Biochemist: How does a nanobody grip a site made of strands and a short polar loop, where many hydrogen-bonding groups must give up their water? The target is a flavin reductase like domain-containing protein from Hyphomonadaceae.

Target sequence: MNIEKSNQSGFDSRAYRDALGCFGTGVCLVAADDANGKPRAITVNSFSSVSLHPPIILWSIDSQSDRYNLFTESELFSVNVLPASDAEVSTHFARYVEAELKGEQLARDSNGVPVYTGALAQFVCRTSWRQKAGDHVVIFGDVIGFNSRDGDALGFFRGNYTSHSIPDLK

Starting nanobody: QVQLVESGGGLVQAGGSLRLSCAASGFTFSETGMAWYRQAPGKEREWVAAISYSGSTIKYADSVKGRFTISRDNAKNTVYLQMNSLKPEDTAVYYCYVTLSGIYWGQGTQVTVSA

The predicted pose of the binder on its target:
């Protein structure tokens, strides 16, 4: 009996990533304490709102991520929407595995969850459910607290940083 | 409507103790983490301690670790801060704090530690 392997490698992976990049996103830090209590973060653009009632969000992490165990084992985490001025913050938490929120970057919500002080919005979440989806795990969070402020947002479009300007409201 | 009311502040000599209380209402307290911040004159607000809704996660700022103890009583909708071995640098207004639909602060209670 022959089982033919799925040939998804027939996709030109560069062309596929380029097509995915046509969908402009924000940029977020996901933050949690590691097993030693150190506040770690990872840059993502996979954040999505899922439900308003009850309030649920999701994001996804690569199964091969060097921070995979941290975020798949965390009971509590935060999603921190980055302002337009934070391209360097985004790059830092994308590159450096041991990157830690420090000093003026670090605050904690009322559950003790690390949050990024520079964020436009912070969503404090309890991990609800996880779903494997190919080479990623989708992590669902029940939102147990949030806050936001005005400002321009950091964007990501066609593999490059951009910004989302606050609308001129009359 | 979220309300946070601190009490238990006062004047105390260095080395002394105080117990702060924060009575909370207007939200489901048993499902909500609670925290303390403080603000000394002329300084930014400083996080002090937090306790998760279940009490299973407790965190302290390094400056108070070993001296302060946060606790909660869900039957009384109250969070406490036991402050021992007080130092003059602990002098501040202490605020109860919660993150829900935005950030909510109490009005604060003054703690003054004399040398």
């Amino acid at each position: 009996m022959n089982i033919e392997k799925s040939n998804q490698s027939g996709f030109d992976s560069r062309a596929y990533r380029d097509a995915l990049g046509c969908f402009g996103t924000g940029v977020c830090l996901v933050a949690a304490d590691d097993a030693n209590g150190k506040p770690r973060a990872i840059t993502v653009n996979s954040f999505s709102s899922v439900s308003l009632h009850p309030p649920i969000i999701l994001w996804s992490i690569d199964s091969q991520s060097d921070r995979y165990n941290l975020f798949t084992e965390s009971e509590l985490f935060s999603v921190n929407v980055l302002p337009a001025s934070d391209a360097e913050v985004s790059t830092h938490f994308a590159r450096y595995v041991e990157a830690e929120l420090k000093g003026e970057q670090l605050a904690r919500d009322s559950n003790g969850v690390p949050v990024y002080t520079g964020a436009l919005a912070q969503f404090v979440c309890r991990t609800s459910w996880r779903q494997k989806a190919g080479d990623h795990v989708v992590i669902f969070g029940d939102v147990i607290g949030f806050n936001s402020r005005d400002g321009d947002a950091l964007g990501f479009f066609r593999g490059n940083y951009t910004s989302h300007s606050i609308p001129d409201l009359k | 409507q979220v309300q946070l009311v601190e009490s238990g502040g006062g004047l105390v000599q260095a080395g002394g103790s105080l117990r702060l209380s924060c009575a909370a209402s207007g939200f489901t307290f048993s499902e909500t983490g609670m925290a303390w911040y403080r603000q000394a004159p002329g300084k930014e607000r400083e996080w002090v301690a937090a306790i998760s809704y279940s009490g299973s996660t407790i965190k302290y700022a390094d400056s108070v670790k070993g001296r302060f103890t946060i606790s909660r009583d869900n039957a009384k909708n109250t969070v406490y801060l036991q402050m021992n071995s007080l130092k003059p640098e602990d002098t501040a207004v202490y605020y109860c704090y919660v993150t829900l639909s935005g950030i909510y602060w109490g009005q604060g209670t003054q703690v003054t530690v004399s040398a």

Structural biologist: The structures and all effects on binding are computed predictions, not measurements. Numbering is sequential along each chain, with no antibody scheme. Initially, the backbones of binder G33, M34 and T99 hydrogen-bond to S110 in the target's loop, while CDR3 residues L100 and G102 pair with the backbone of target F146.

Biochemist: Should S52R go into the affinity-maturation round?

Structural biologist: No, it is predicted to undermine binding. Serine 52, in CDR2, only grazes target N111, and with arginine the nanobody has no reliable placement. A long, charged side chain may be hard to accommodate beside the loop.

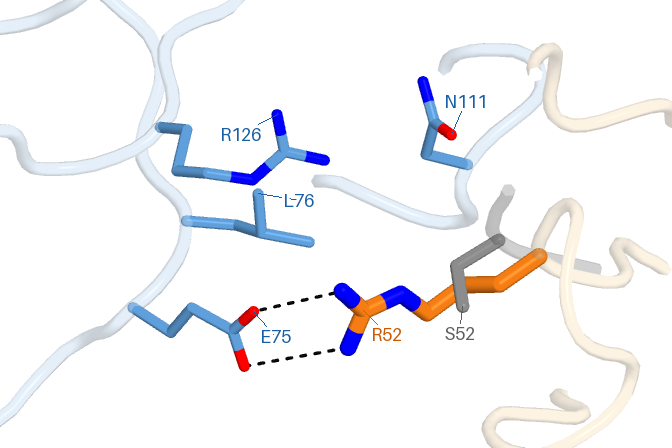
S52R near target L76, N111 and R126, with the old side chain gray, the new one orange and target residues blue. Each close-up shows one of several predicted models, with close polar atoms joined by dashes; only those that persist from model to model count as bonds in the text.

Biochemist: Is the binder improved by S52D?

Structural biologist: It appears not; predicted binding worsens sharply. Replacing the serine beside target N111 again leaves the pose uncertain. Since both charges fare badly, I suspect the cost of stripping water from a charged group here.

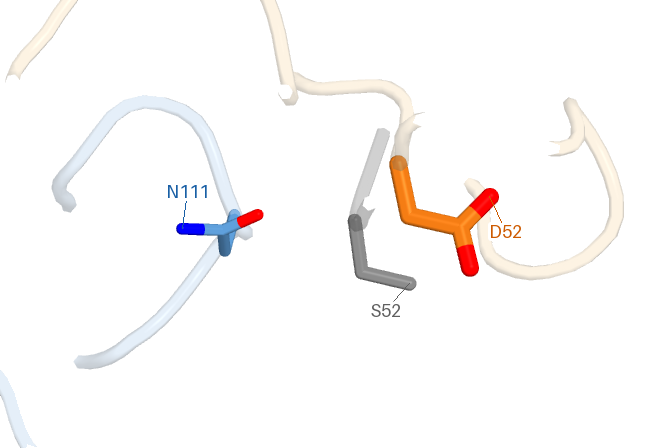
S52D beside target N111.

Biochemist: How does A50S affect affinity?

Structural biologist: Predicted affinity rises greatly, and this candidate becomes the running best. The CDR2 alanine merely brushes target D109 through G112. Serine hydrogen-bonds to the backbones of D109 and G112 and rests against N111, so its small hydroxyl seems well matched to the loop's peptide groups. Elsewhere, binder K59 gains a hydrogen bond to the target's G112 backbone, while binder G33 loses its bond to N111.

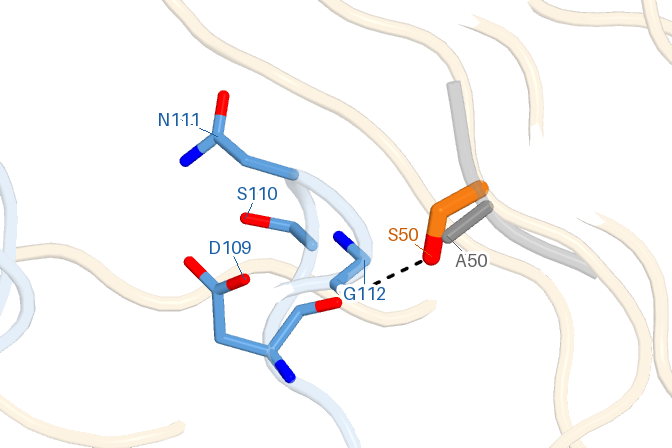
A50S with target D109, S110, N111 and G112.

Biochemist: Can you tell me whether V98Q improves or worsens binding?

Structural biologist: It worsens predicted binding considerably. This CDR3 valine has only marginal contact with target S110, yet glutamine leaves no dependable pose. That contact doesn't explain so large a loss; perhaps valine supports the nanobody's own fold.

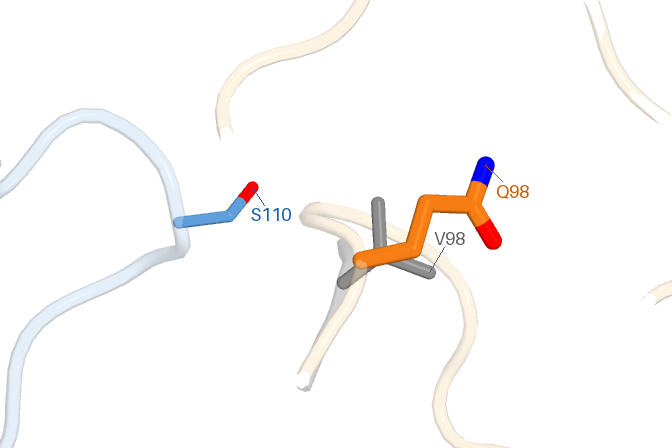
V98Q laid onto the earlier design's pose, near target S110.

Biochemist: Does binding survive G33K intact?

Structural biologist: No, it is predicted to weaken severely. The CDR1 glycine hydrogen-bonds to target S110 through its backbone, whereas the lysine candidate cannot be placed reliably. Such a close backbone approach probably leaves little room for a side chain.

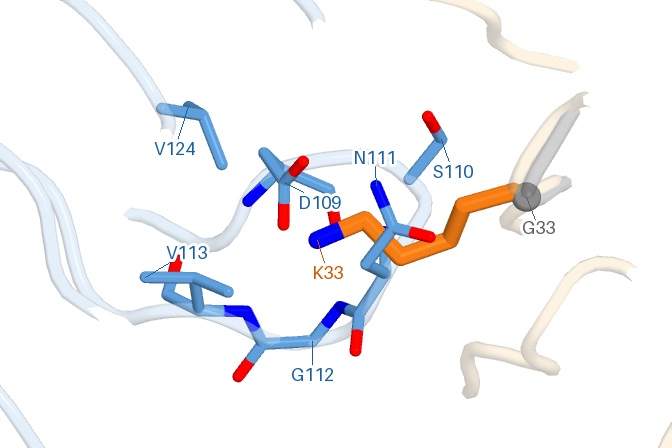
G33K overlaid on the earlier pose, with target D109 through V113 and V124.

Biochemist: Would you keep L100D or drop it?

Structural biologist: Drop it; modelled binding suffers badly. Binder L100 pairs backbone to backbone with target F146, and with aspartate the docking becomes uncertain. Aspartate has the same backbone groups, so any explanation is indirect: its charge or weaker preference for strands might disturb the pairing.

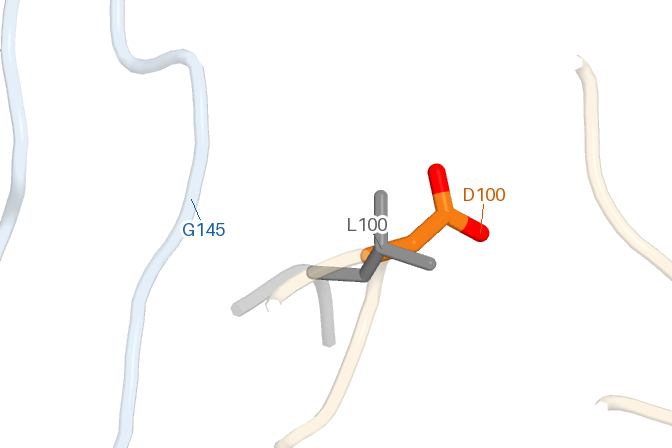
L100D overlaid on the earlier pose, beside target G145.

Biochemist: Should G102W go into the maturation round?

Structural biologist: No, it is expected to undermine binding heavily. Binder G102 also bonds to the backbone of target F146, and tryptophan yields no trustworthy arrangement. CDR3 may need glycine's flexibility or small size to make that bond.

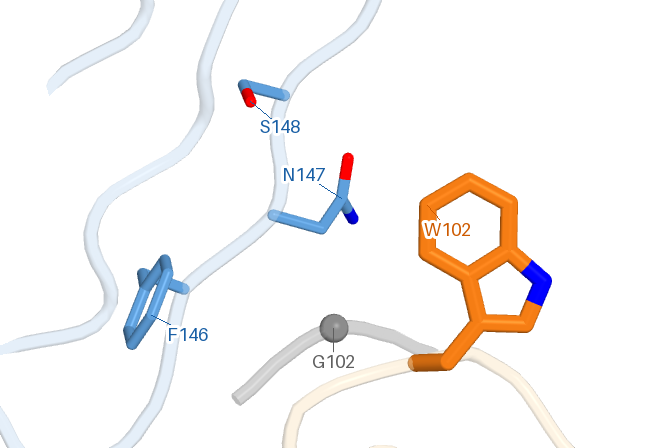
G102W with target F146, N147 and S148.

Biochemist: Is the binder improved by S50D?

Structural biologist: It appears not; computed binding is far worse. Serine bonds to the backbones of target D109 and G112 and sits against N111, while aspartate gives no convincing complex. A carboxylate is larger, costlier to bury and unable to donate a hydrogen bond, which could explain why both alanine and serine are accommodated more readily.

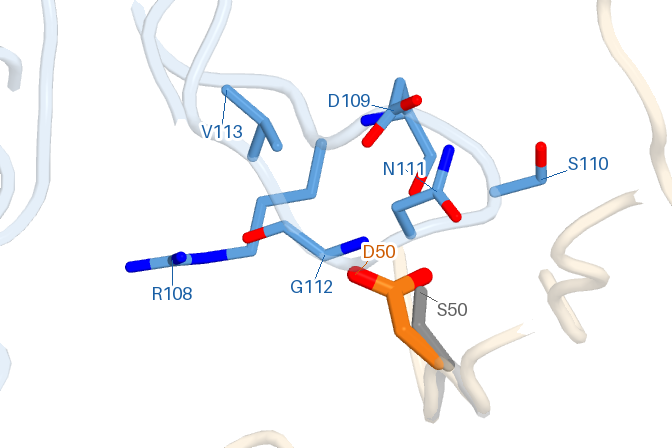
S50D overlaid on the earlier pose, with target R108 through V113.

Biochemist: Evaluate the effect of T99M on affinity.

Structural biologist: Predicted affinity increases, so T99M joins A50S in the running best. Like threonine, this CDR3 methionine lies against target G145 and F146 and makes a backbone hydrogen bond to S110. It also reaches target D109. The longer, flexible side chain probably fills the space between those strands better.

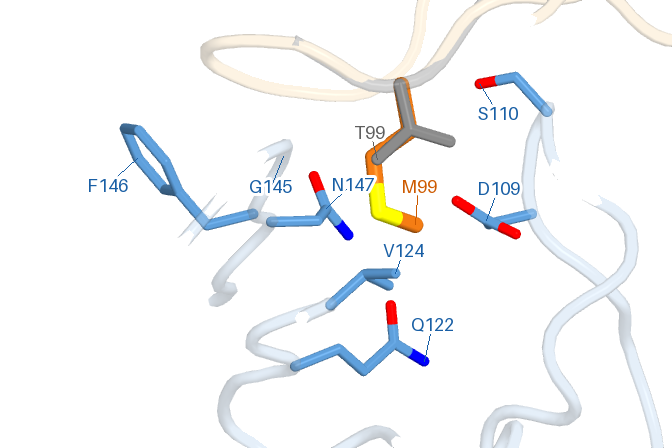
T99M among target D109, S110, Q122, V124, G145 and F146.

Biochemist: Does Y53R improve or worsen binding?

Structural biologist: Neither; the prediction looks neutral, and the running best keeps tyrosine. That CDR2 residue only skims target N111 and R126. Arginine puts a positive charge near R126 without an evident penalty, perhaps because water screens the repulsion.

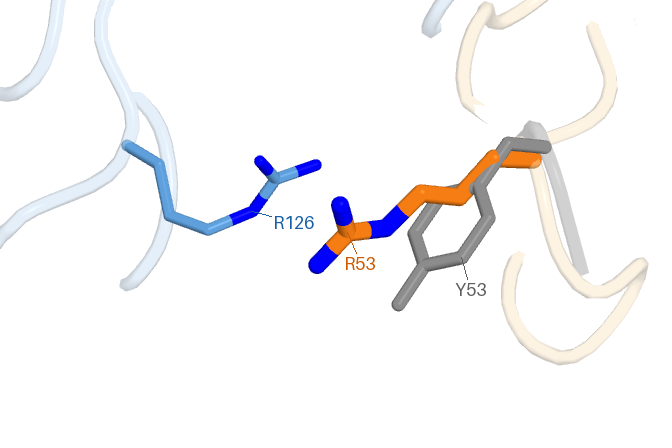
Y53R near target R126.

Biochemist: Does binding survive A35P, Y97F and I103L together?

Structural biologist: No, it weakens drastically in the prediction, with no clear pose. Beforehand, binder A35 contacts target S110, Y97 lies against D109 and S110, and I103 meets N147. Proline removes a backbone hydrogen-bond donor, phenylalanine loses a hydroxyl, and leucine shifts a branch. Proline in a strand is suspect, but this candidate cannot separate the mutations.

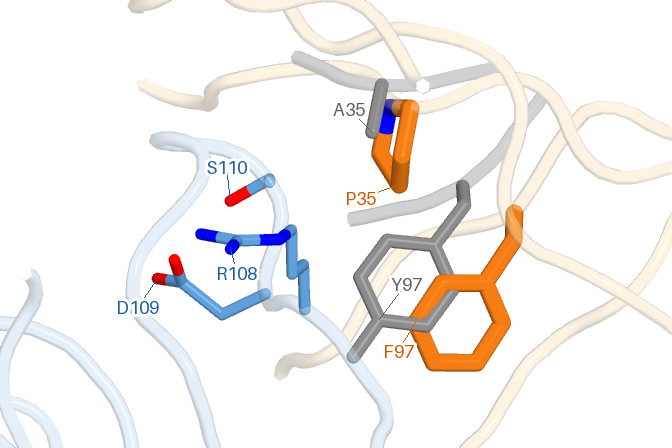
A35P and Y97F with target R108, D109 and S110.

Biochemist: Would you keep a candidate carrying A35R, M99S and G102H?

Structural biologist: Drop it; predicted binding suffers greatly, and its placement is unreliable. The mutations alter binder A35 against target S110, M99 against D109, G145 and F146, and G102 at the F146 backbone. Arginine and histidine might crowd the interface while serine leaves a gap, though none can be blamed individually.

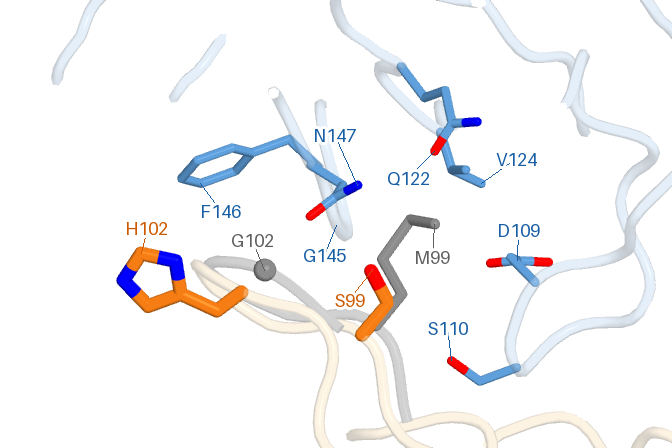
M99S and G102H overlaid on the earlier pose, with target D109, S110 and G145 through N147.

Biochemist: Should L100I go into the maturation round?

Structural biologist: It's optional; predicted binding seems unaffected, and the running best stays as it is. Isoleucine retains leucine's backbone bond to target F146. Either hydrophobic residue apparently supports this pairing, unlike aspartate.

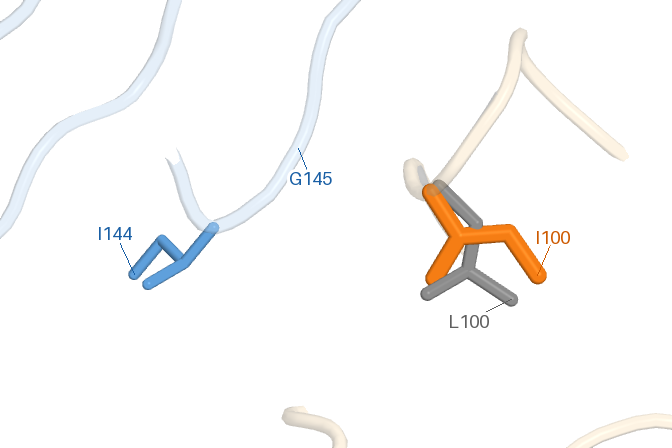
L100I beside target I144 and G145.

Biochemist: Is the binder improved by combining S52V, Y53R and L100I?

Structural biologist: It appears so in the prediction, and all three enter the running best. Valine settles against target N111, which serine hardly reaches. Binder R53 again lies near target R126, and I100 keeps the bond to F146. Those two mutations are each neutral alone, so a compact, uncharged valine is a plausible contributor. Without S52V alone, however, I cannot exclude a joint effect.

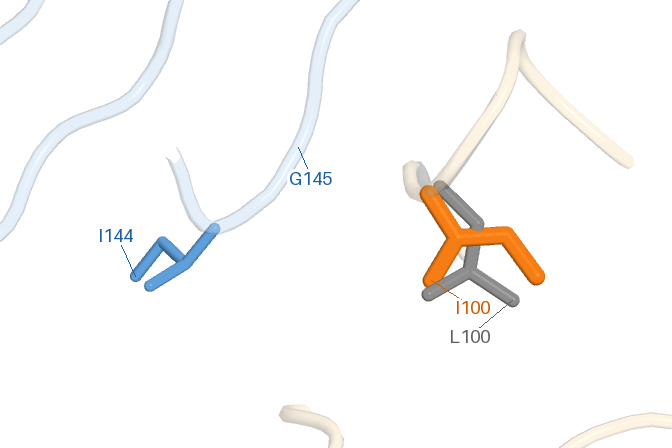
The L100I mutation of this candidate, with target I144 and G145.

Biochemist: What does G33D do to affinity?

Structural biologist: Computed affinity falls steeply, so glycine stays. Its backbone bonds to target S110, whereas aspartate leaves the complex poorly defined. Lysine behaves similarly, suggesting that space or backbone shape matters more than the sign of the charge.

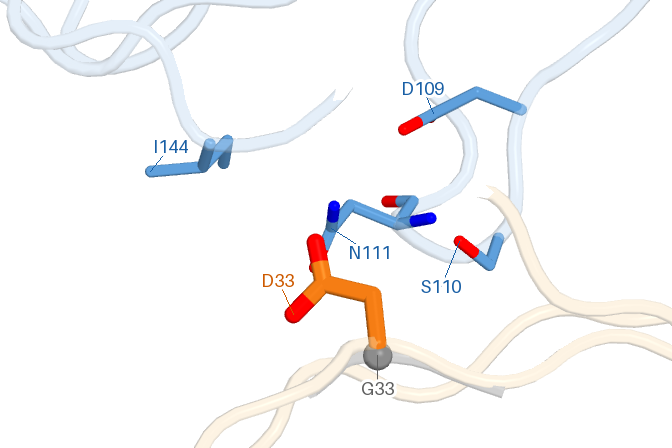
G33D overlaid on the earlier pose, with target D109, S110, N111 and I144.

Biochemist: Can you tell me whether A35S improves or worsens binding?

Structural biologist: Neither; modelled binding is about the same, so alanine stays. It rests against target S110, while serine hydrogen-bonds to the backbones of D109 and S110. Those bonds may only repay the cost of taking the hydroxyl out of water.

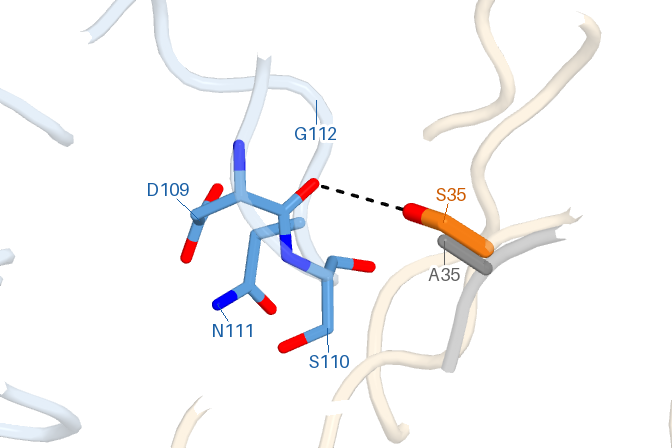
A35S with target D109, S110, N111 and G112.

Biochemist: Which design is best overall?

Structural biologist: The one carrying A50S, S52V, Y53R, T99M and L100I. It is predicted to bind far better than the start, and its interface is modelled with confidence.

Final sequence: QVQLVESGGGLVQAGGSLRLSCAASGFTFSETGMAWYRQAPGKEREWVASIVRSGSTIKYADSVKGRFTISRDNAKNTVYLQMNSLKPEDTAVYYCYVMISGIYWGQGTQVTVSA

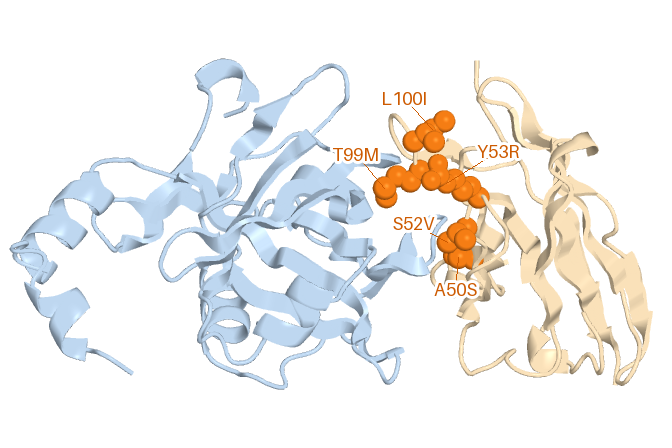
The whole final complex, with the target pale blue, the binder pale orange and side chains that differ from the start as orange spheres.

Biochemist: So what does this target want from a binder?

Structural biologist: The predictions favor a close fit around the target's S110 loop, together with backbone pairing at F146. On the binder, that means glycine at 33, alanine or serine at 35, serine's small hydroxyl at 50, and methionine's reach at 99. They also favor leucine or isoleucine at 100, keeping V98 and G102, and, at least in combination, valine at 52. Position 53 accepts tyrosine or arginine. Binder Y37 and W47 contact target R108, and binder K59 forms a salt bridge with target D33, though no mutation tests their importance.

The predictions disfavor charge at binder positions 33 and 52, aspartate at 50 or 100, glutamine at 98, and a bulky ring at 102. They lean toward modest, uncharged changes that improve the fit while preserving the backbone hydrogen bonds to target S110 and F146.